# Editing a nanobody against a DUF6522 protein

The target is a DUF6522 family protein from Rhodobacterales, or possibly one domain of it.

Target sequence: MRIGIVNGRFSIEAEDLAPLLGVAPAEVPLLMRRGEITGVVEEGRDSDAGRFRVTFRHRGTRLRFTVDAEGNVLTRSRVER

Starting nanobody (VHH): DVQLVESGGGLVNPGGSLRLSCAASGRPVSSLSIGWFRQAPGKEREFVVAITSRGRTNDAVSLEGRFTISRDNAKNTVYLQINSLRPEDTAVYYCASGFRIYARPGGDAFPDDYWGQGTLVTVSS

Structure prediction before any mutation:
């Protein structure tokens, strides 16, 4: 799983994300525009400054990454219900 | 930036076959994940089949394997082979690529994608 940084934004390849959500990479943009896949980035505060939490959701799957300011993935979790 | 142009649509008989083309420019097709989608009259756009930059393919299970994607790197083109055509396959077919997700710190993620203008396939009844 690779997460890059482009102009202050995290950049994620659909080919890396899609298998973790159980969809084809080509489906990800359409599902996101429909609100069927969502993604949110939360900034760490004070003691977690320079860290970010990236969460994707699709159906019962929650996929979460902790990322530093340079785009390195520090942790990864996946929960299905 | 990536541009995609579909071609090959037309009128075909039920049970026939058709091959659609998606010509890419701006980047090598081997660096792209390209998918085919279709939109029938009055329906939402739906996924048909895709090929990843590494050559892995994924298709919509409901289409029973009648749709096959292939890639010609020398021509920078992706193809959709449609077999055993049915009237229900009548739709505008689109190719799309460049599937990347961006996310601002403190914000929502959003997709960055490129779409062709579409090519019409009509299956006579």
């Amino acid at each position: 799983m690779r997460i890059g940084i482009v102009n202050g934004r995290f950049s994620i390849e659909a080919e890396d994300l899609a298998p973790l959500l159980g969809v084809a990479p080509a489906e990800v943009p359409l599902l996101m525009r429909r609100g069927e896949i969502t993604g949110v980035v939360e900034e760490g505060r004070d003691s977690d400054a320079g860290r970010f939490r990236v969460t994707f959701r699709h159906r019962g799957t929650r996929l979460r990454f902790t990322v530093d300011a340079e785009g390195n993935v520090l942790t990864r979790s996946r929960v299905e219900r | 930036d990536v541009q995609l142009v579909e071609s090959g649509g037309g009128l075909v008989n039920p049970g026939g076959s058709l091959r659609l083309s998606c010509a890419a420019s701006g980047r090598p097709v081997s660096s792209l994940s390209i998918g085919w989608f279709r939109q029938a009259p009055g329906k939402e756009r739906e996924f048909v089949v895709a090929i990843t930059s590494r050559g892995r393919t994924n298709d919509a299970v409901s289409l029973e394997g009648r749709f096959t994607i292939s890639r010609d790197n020398a021509k920078n083109t992706v193809y959709l082979q449609i077999n055993s055509l049915r009237p229900e396959d009548t739709a505008v077919y689109y190719c799309a690529s460049g599937f990347r997700i961006y996310a601002r710190p403190g914000g929502d993620a959003f997709p960055d994608d490129y779409w062709g203008q579409g090519t019409l396939v009509t299956v006579s009844s």

The site on the target includes strands at Arg9 to Glu13 and Gly39 to Val41, helical residues at Ala14 and Glu15, and a helix from Pro25 to Arg34. Numbering is sequential along each chain, with no antibody scheme. All structures and binding outcomes here are computed, and none is measured. Each variant is compared with the template, the best design so far.

## CDR3 and the target helix

Q: What does Asp113Lys, near the end of the binder's CDR3, do to the starting design?

A: It is predicted to weaken binding greatly. Asp113 rests against target Pro29 and forms a salt bridge with target Arg33, whereas lysine only grazes Arg33. An attraction gives way to like charges, which probably explains the loss. Binder Arg54 finds salt bridges with target Glu15 and Asp16, but these do not make up for it.

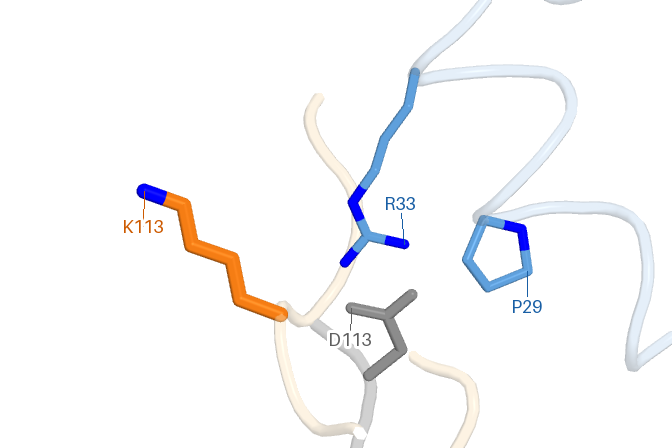
Asp113Lys beside target Pro29 and Arg33, with the old side chain gray, the new one orange and target residues blue. In every panel, a dashed line is a polar contact in that particular model; the text follows the consensus of the predictions, so the two can differ.

Q: And an uncharged ring at the same position, Asp113Tyr?

A: This also scores far below the template. Tyrosine lies against target Pro29 and Arg33 but cannot form the salt bridge, and binder Ser53 loses a backbone hydrogen bond to target Glu15. Together the two variants suggest that this position needs a negative charge, beyond simply avoiding a positive one. Asp113 stays.

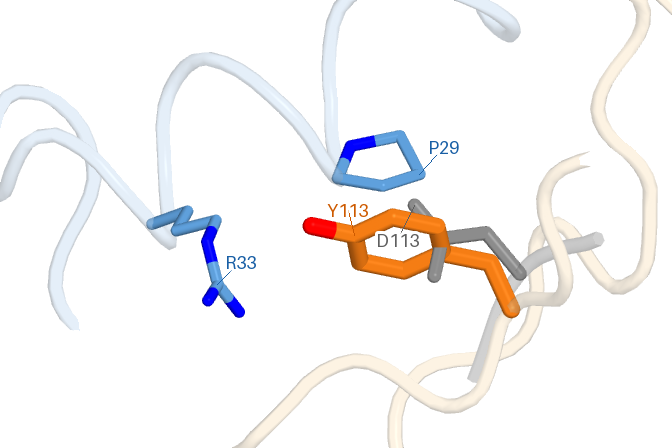
Asp113Tyr with target Pro29 and Arg33.

## CDR3 along the target strands

Q: How does Phe99Arg, early in CDR3, fare?

A: Predicted binding is improved. Phenylalanine contributes a backbone hydrogen bond with target Ala14. Arginine keeps it and adds a salt bridge with target Glu13, against which binder Arg100 now also packs. A positive side chain plausibly suits this acidic neighbourhood better than an oily ring. Arg99 joins the template.

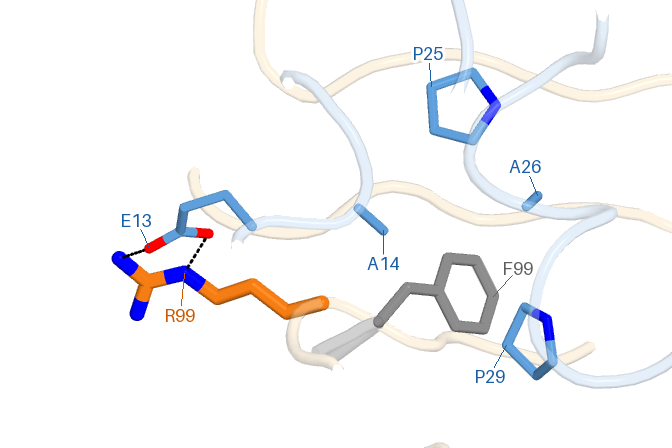
Phe99Arg among target Glu13, Ala14, Pro25, Ala26 and Pro29.

Q: Further along the loop, what follows from Ala103Ile?

A: The variant underperforms in silico. Isoleucine retains alanine's backbone hydrogen bond with target Phe10 and adds contact with target Val40 and Val41. However, binder Gly107 loses its backbone bond to Val41, and binder Ala109 leaves target Phe56. The extra bulk seems to displace the loop, costing more than it gains.

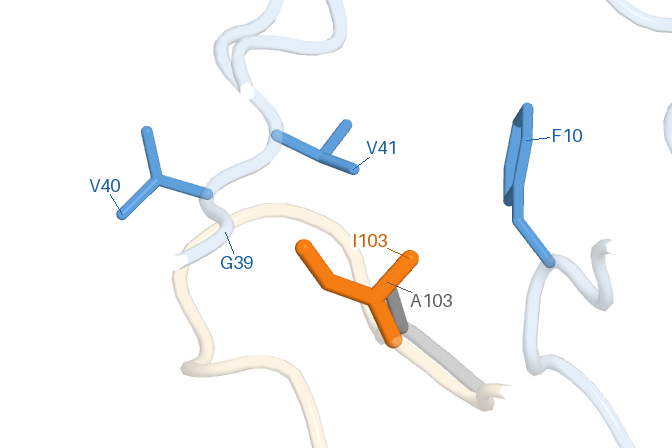
Ala103Ile near target Phe10, Gly39, Val40 and Val41.

Q: What about Gly106Ile, in the middle of CDR3?

A: It scores far below the template. Glycine pairs through its backbone with target Val41. Isoleucine gives up that hydrogen bond and instead presses on target Glu42, Glu43 and Phe52, while binder Arg104 and Pro105 also lose contacts. Glycine can adopt backbone angles that branched residues cannot, and the pairing may depend on this freedom.

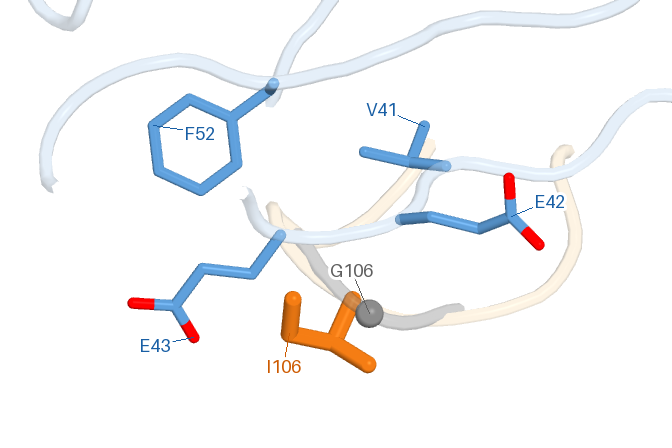
Gly106Ile with target Val41, Glu42, Glu43 and Phe52.

## CDR1 and CDR2

Q: How does the design respond to Ile34Thr in CDR1?

A: Predicted binding is essentially unchanged. Both side chains merely brush target Ala26, so a switch from oily to polar probably matters little to the interface. Binder Ser33 gains a hydrogen bond to target Glu15, without evident benefit. The template keeps Ile34.

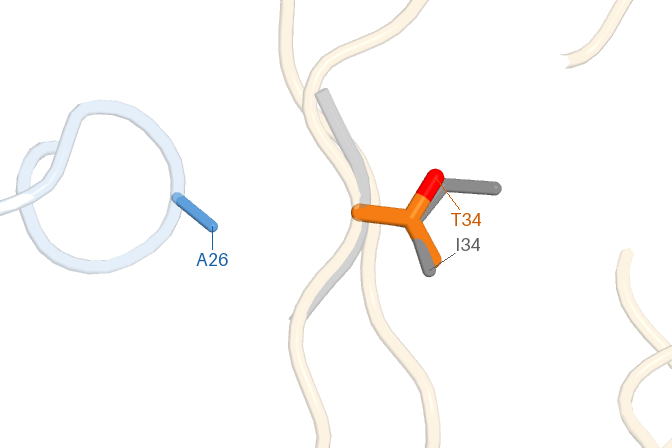
Ile34Thr next to target Ala26.

Q: What happens with Ala50Val in CDR2?

A: The edit is predicted to weaken binding sharply. Alanine has only glancing contact with target Ala26. Valine packs against it, while binder Asn58 loses contact with target Ala24. The branched side chain may push the target helix away, although these modest contact changes do not fully explain so large a drop.

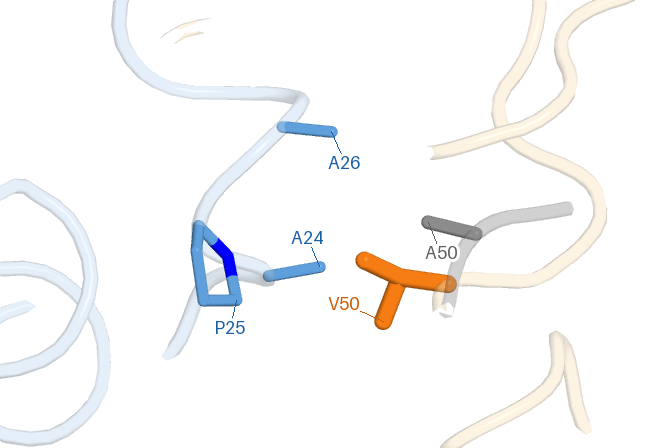
Ala50Val facing target Ala24, Pro25 and Ala26.

Q: Staying in CDR2, what is the effect of Ser53Asn?

A: It scores level with the template. Serine hydrogen-bonds to target Glu15 through both backbone and side chain, while asparagine loses these bonds and only skims target Glu13 and Glu15. Binder Arg56 picks up a salt bridge with Glu15, which may compensate. Ser53 is retained.

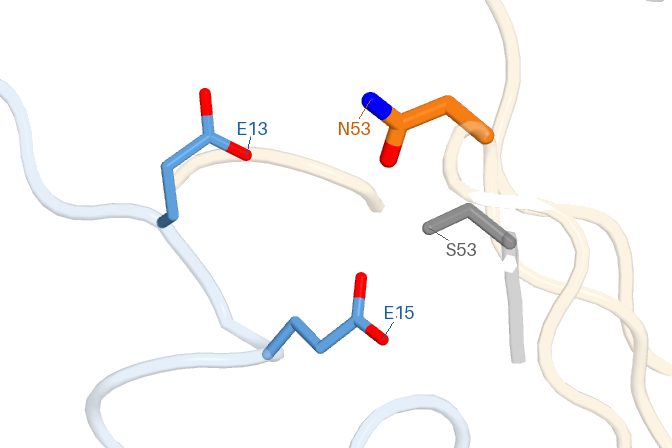
Ser53Asn with target Glu13 and Glu15.

## The first half of CDR3

Q: What does Ile101Glu do?

A: Predicted binding is severely reduced, and the model cannot place the variant on the target with confidence. Isoleucine makes a backbone hydrogen bond with target Ile12 and sits among target Ala14, Val28, Met32 and Phe56. Glutamate's contacts are unknown, but burying a charge in this hydrophobic pocket would mean shedding water with little in return.

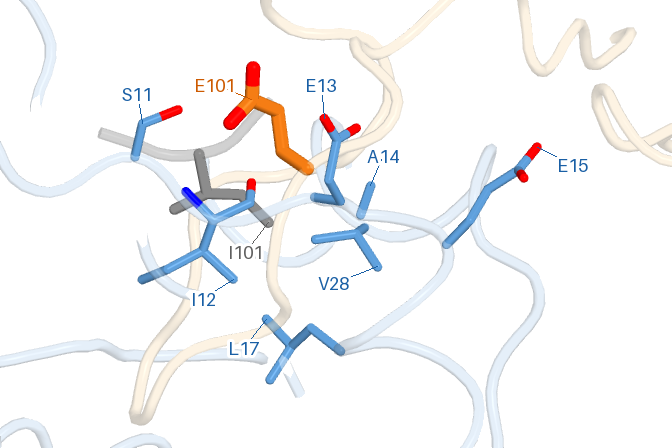
Ile101Glu laid onto the template's pose, with target Ile12, Ala14, Leu17 and Val28 among the residues drawn.

Q: And Gly98Val, at the base of the loop?

A: This variant outperforms the template in silico. Glycine scarcely reaches target Ala14 and Pro29, whereas valine packs against both, apparently filling a nonpolar gap. Binder Pro111 loses contact with target Arg33, and binder Ser33 gains a hydrogen bond to target Glu15. That bond also appears with Ile34Thr to no advantage, so the packing is the likelier cause. The template now carries Val98 and Arg99.

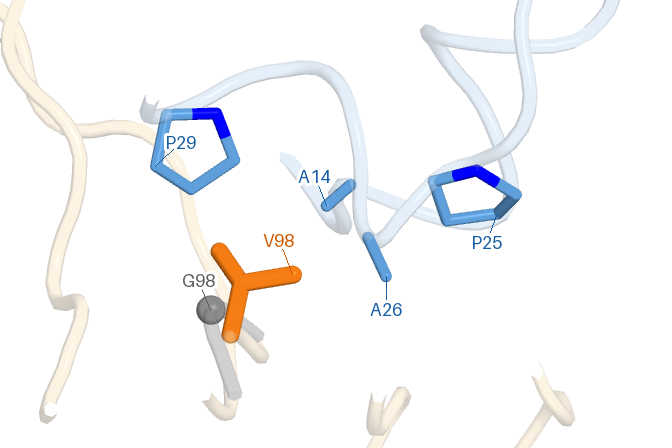
Gly98Val with target Ala14, Pro25, Ala26 and Pro29.

Q: Returning to position 101, how does Ile101Thr compare?

A: It scores below the template. Threonine preserves the backbone bond with target Ile12 and the contact with target Met32, but loses isoleucine's packing on target Ala14, Val28 and Phe56. It is branched like isoleucine, yet shorter and polar. Taken with the glutamate result, this suggests a pocket that needs filling with hydrocarbon.

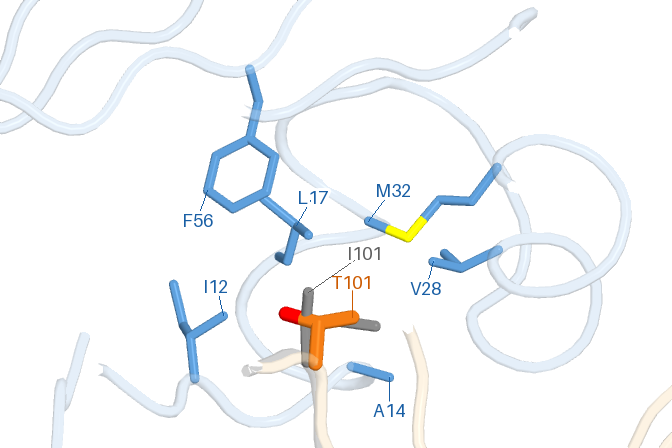
Ile101Thr amid target Ile12, Ala14, Leu17, Val28, Met32 and Phe56.

## The middle and return of CDR3

Q: What comes of Ala109Met?

A: Predicted binding is reduced. Like alanine, methionine bonds through its backbone to target Gly39 and touches Gly39 and Phe56, and it also reaches target Val41. Meanwhile binder Ile101 loses Phe56, and binder Arg104 loses target Arg9. The longer side chain may compete with Ile101 for space, so Ala109 remains.

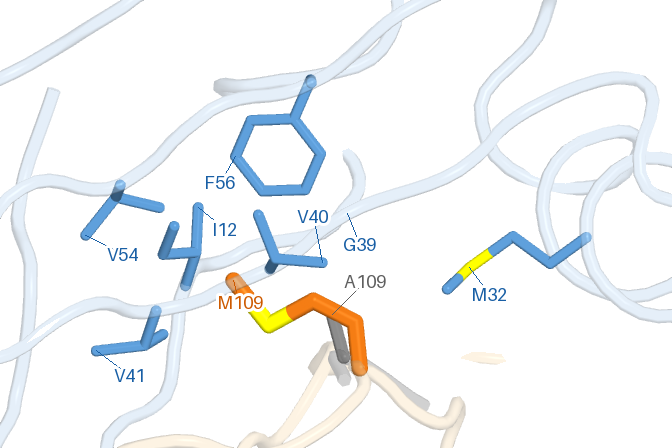
Ala109Met with target Met32, Gly39, Val41 and Phe56 among its surroundings.

Q: Where does Pro105Ala leave the design?

A: It scores about the same as the template. Proline touches target Phe10 and Phe52, and alanine keeps only Phe52. Binder Arg104 moves away from the like charge of target Arg9, while binder Phe110 loses its contact with that arginine. Relief and loss may cancel, and the proline ring appears dispensable. The edit is not carried forward.

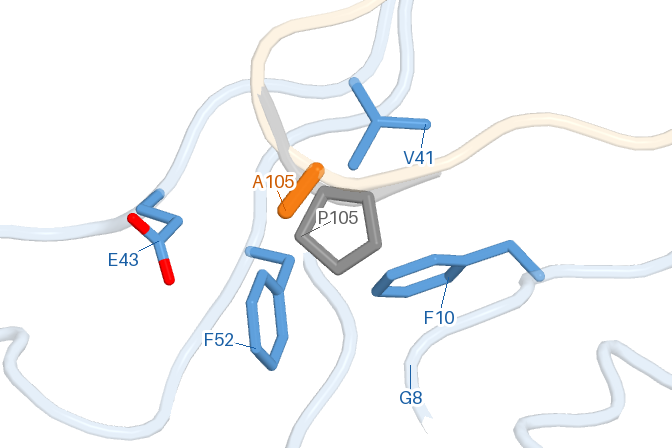
Pro105Ala near target Phe10, Val41, Glu43 and Phe52.

## Around target Glu13 and Glu15

Q: Back in CDR2, how does Ser53Thr perform?

A: Predicted binding holds steady. Threonine keeps serine's hydrogen bonds to target Glu15 and adds some packing against it. Since asparagine loses those bonds with a similar outcome, this position seems tolerant of small polar residues. The template keeps serine.

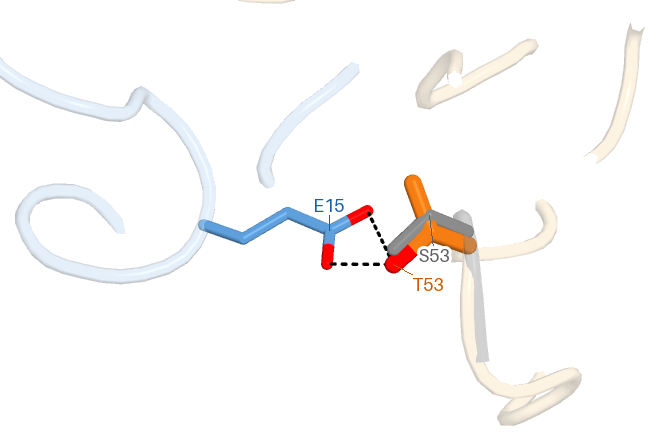
Ser53Thr beside target Glu15.

Q: What does exchanging one positive residue for another, Arg100Lys, do in CDR3?

A: It makes no appreciable difference in silico. Lysine reproduces arginine's hydrogen bond to target Ser11, along with its packing and salt bridge with target Glu13. A long, positive side chain appears sufficient, whichever group carries the charge. Arg100 stays.

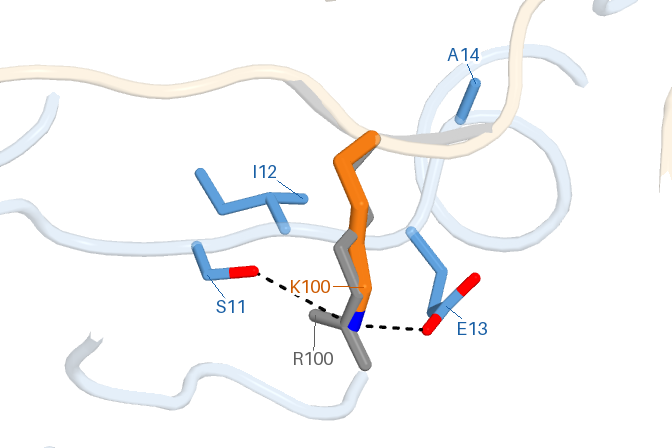
Arg100Lys along target Ser11, Ile12, Glu13 and Ala14.

Q: What happens when Arg99Phe restores the original residue, now beside Val98?

A: The variant scores far below the template. Both residues make the backbone bond with target Ala14, and phenylalanine adds packing on target Ala14, Ala26 and Pro29. But binder Ser33 loses its contacts with target Glu15, and binder Arg45 its backbone hydrogen bond to target Arg34. Binder Arg54 gains a salt bridge with Glu15 while nearing the like charge of target Arg2.

Arg99 has no salt bridge with target Glu13 in this template, so that bridge alone cannot explain the preference for arginine. Its charge may still suit the acidic surroundings, and the ring may crowd the space by Ala14 and Pro29 that Val98 occupies.

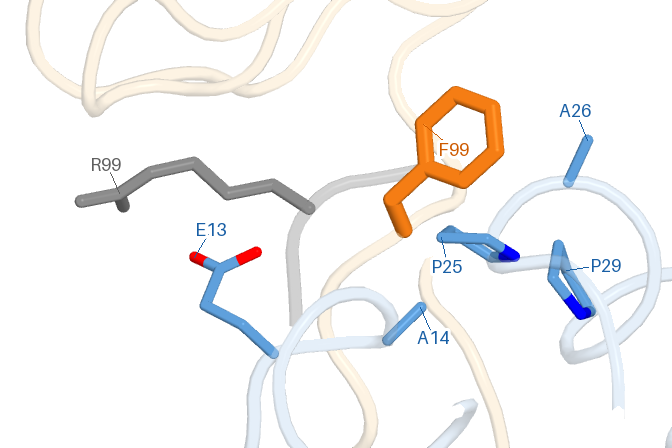
Arg99Phe among target Glu13, Ala14, Pro25, Ala26 and Pro29.

## What this target wants from a binder

The best design is Gly98Val+Phe99Arg. It scores far above the starting nanobody, and its interface is modelled with confidence.

Final sequence: DVQLVESGGGLVNPGGSLRLSCAASGRPVSSLSIGWFRQAPGKEREFVVAITSRGRTNDAVSLEGRFTISRDNAKNTVYLQINSLRPEDTAVYYCASVRRIYARPGGDAFPDDYWGQGTLVTVSS

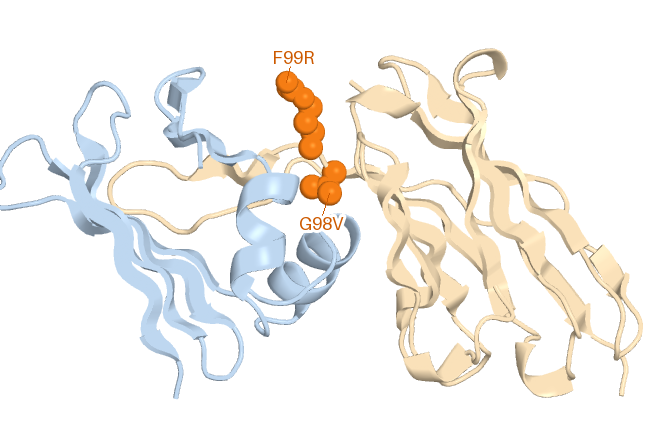
The whole final complex, with the target pale blue, the binder pale orange and the changed side chains, Val98 and Arg99, as orange spheres.

The predictions favor a CDR3 that pairs its backbone with target Phe10, Ile12, Ala14, Gly39 and Val41. On that loop, they favor hydrophobic Ile101 in the pocket by target Val28, Met32 and Phe56, and compact Val98 against target Ala14 and Pro29. They also favor complementary charges: arginine at binder position 99 and arginine or lysine at 100 near target Glu13, and aspartate at 113 facing target Arg33. Binder positions 34, 53 and 105 tolerate the substitutions tried.

The predictions disfavor polar or charged residues at binder position 101, loss of the acid at 113, and phenylalanine at 99. They also disfavor enlarging binder Ala50, Ala103, Gly106 or Ala109, where each bigger side chain gains contacts of its own while other parts of the modelled interface come loose.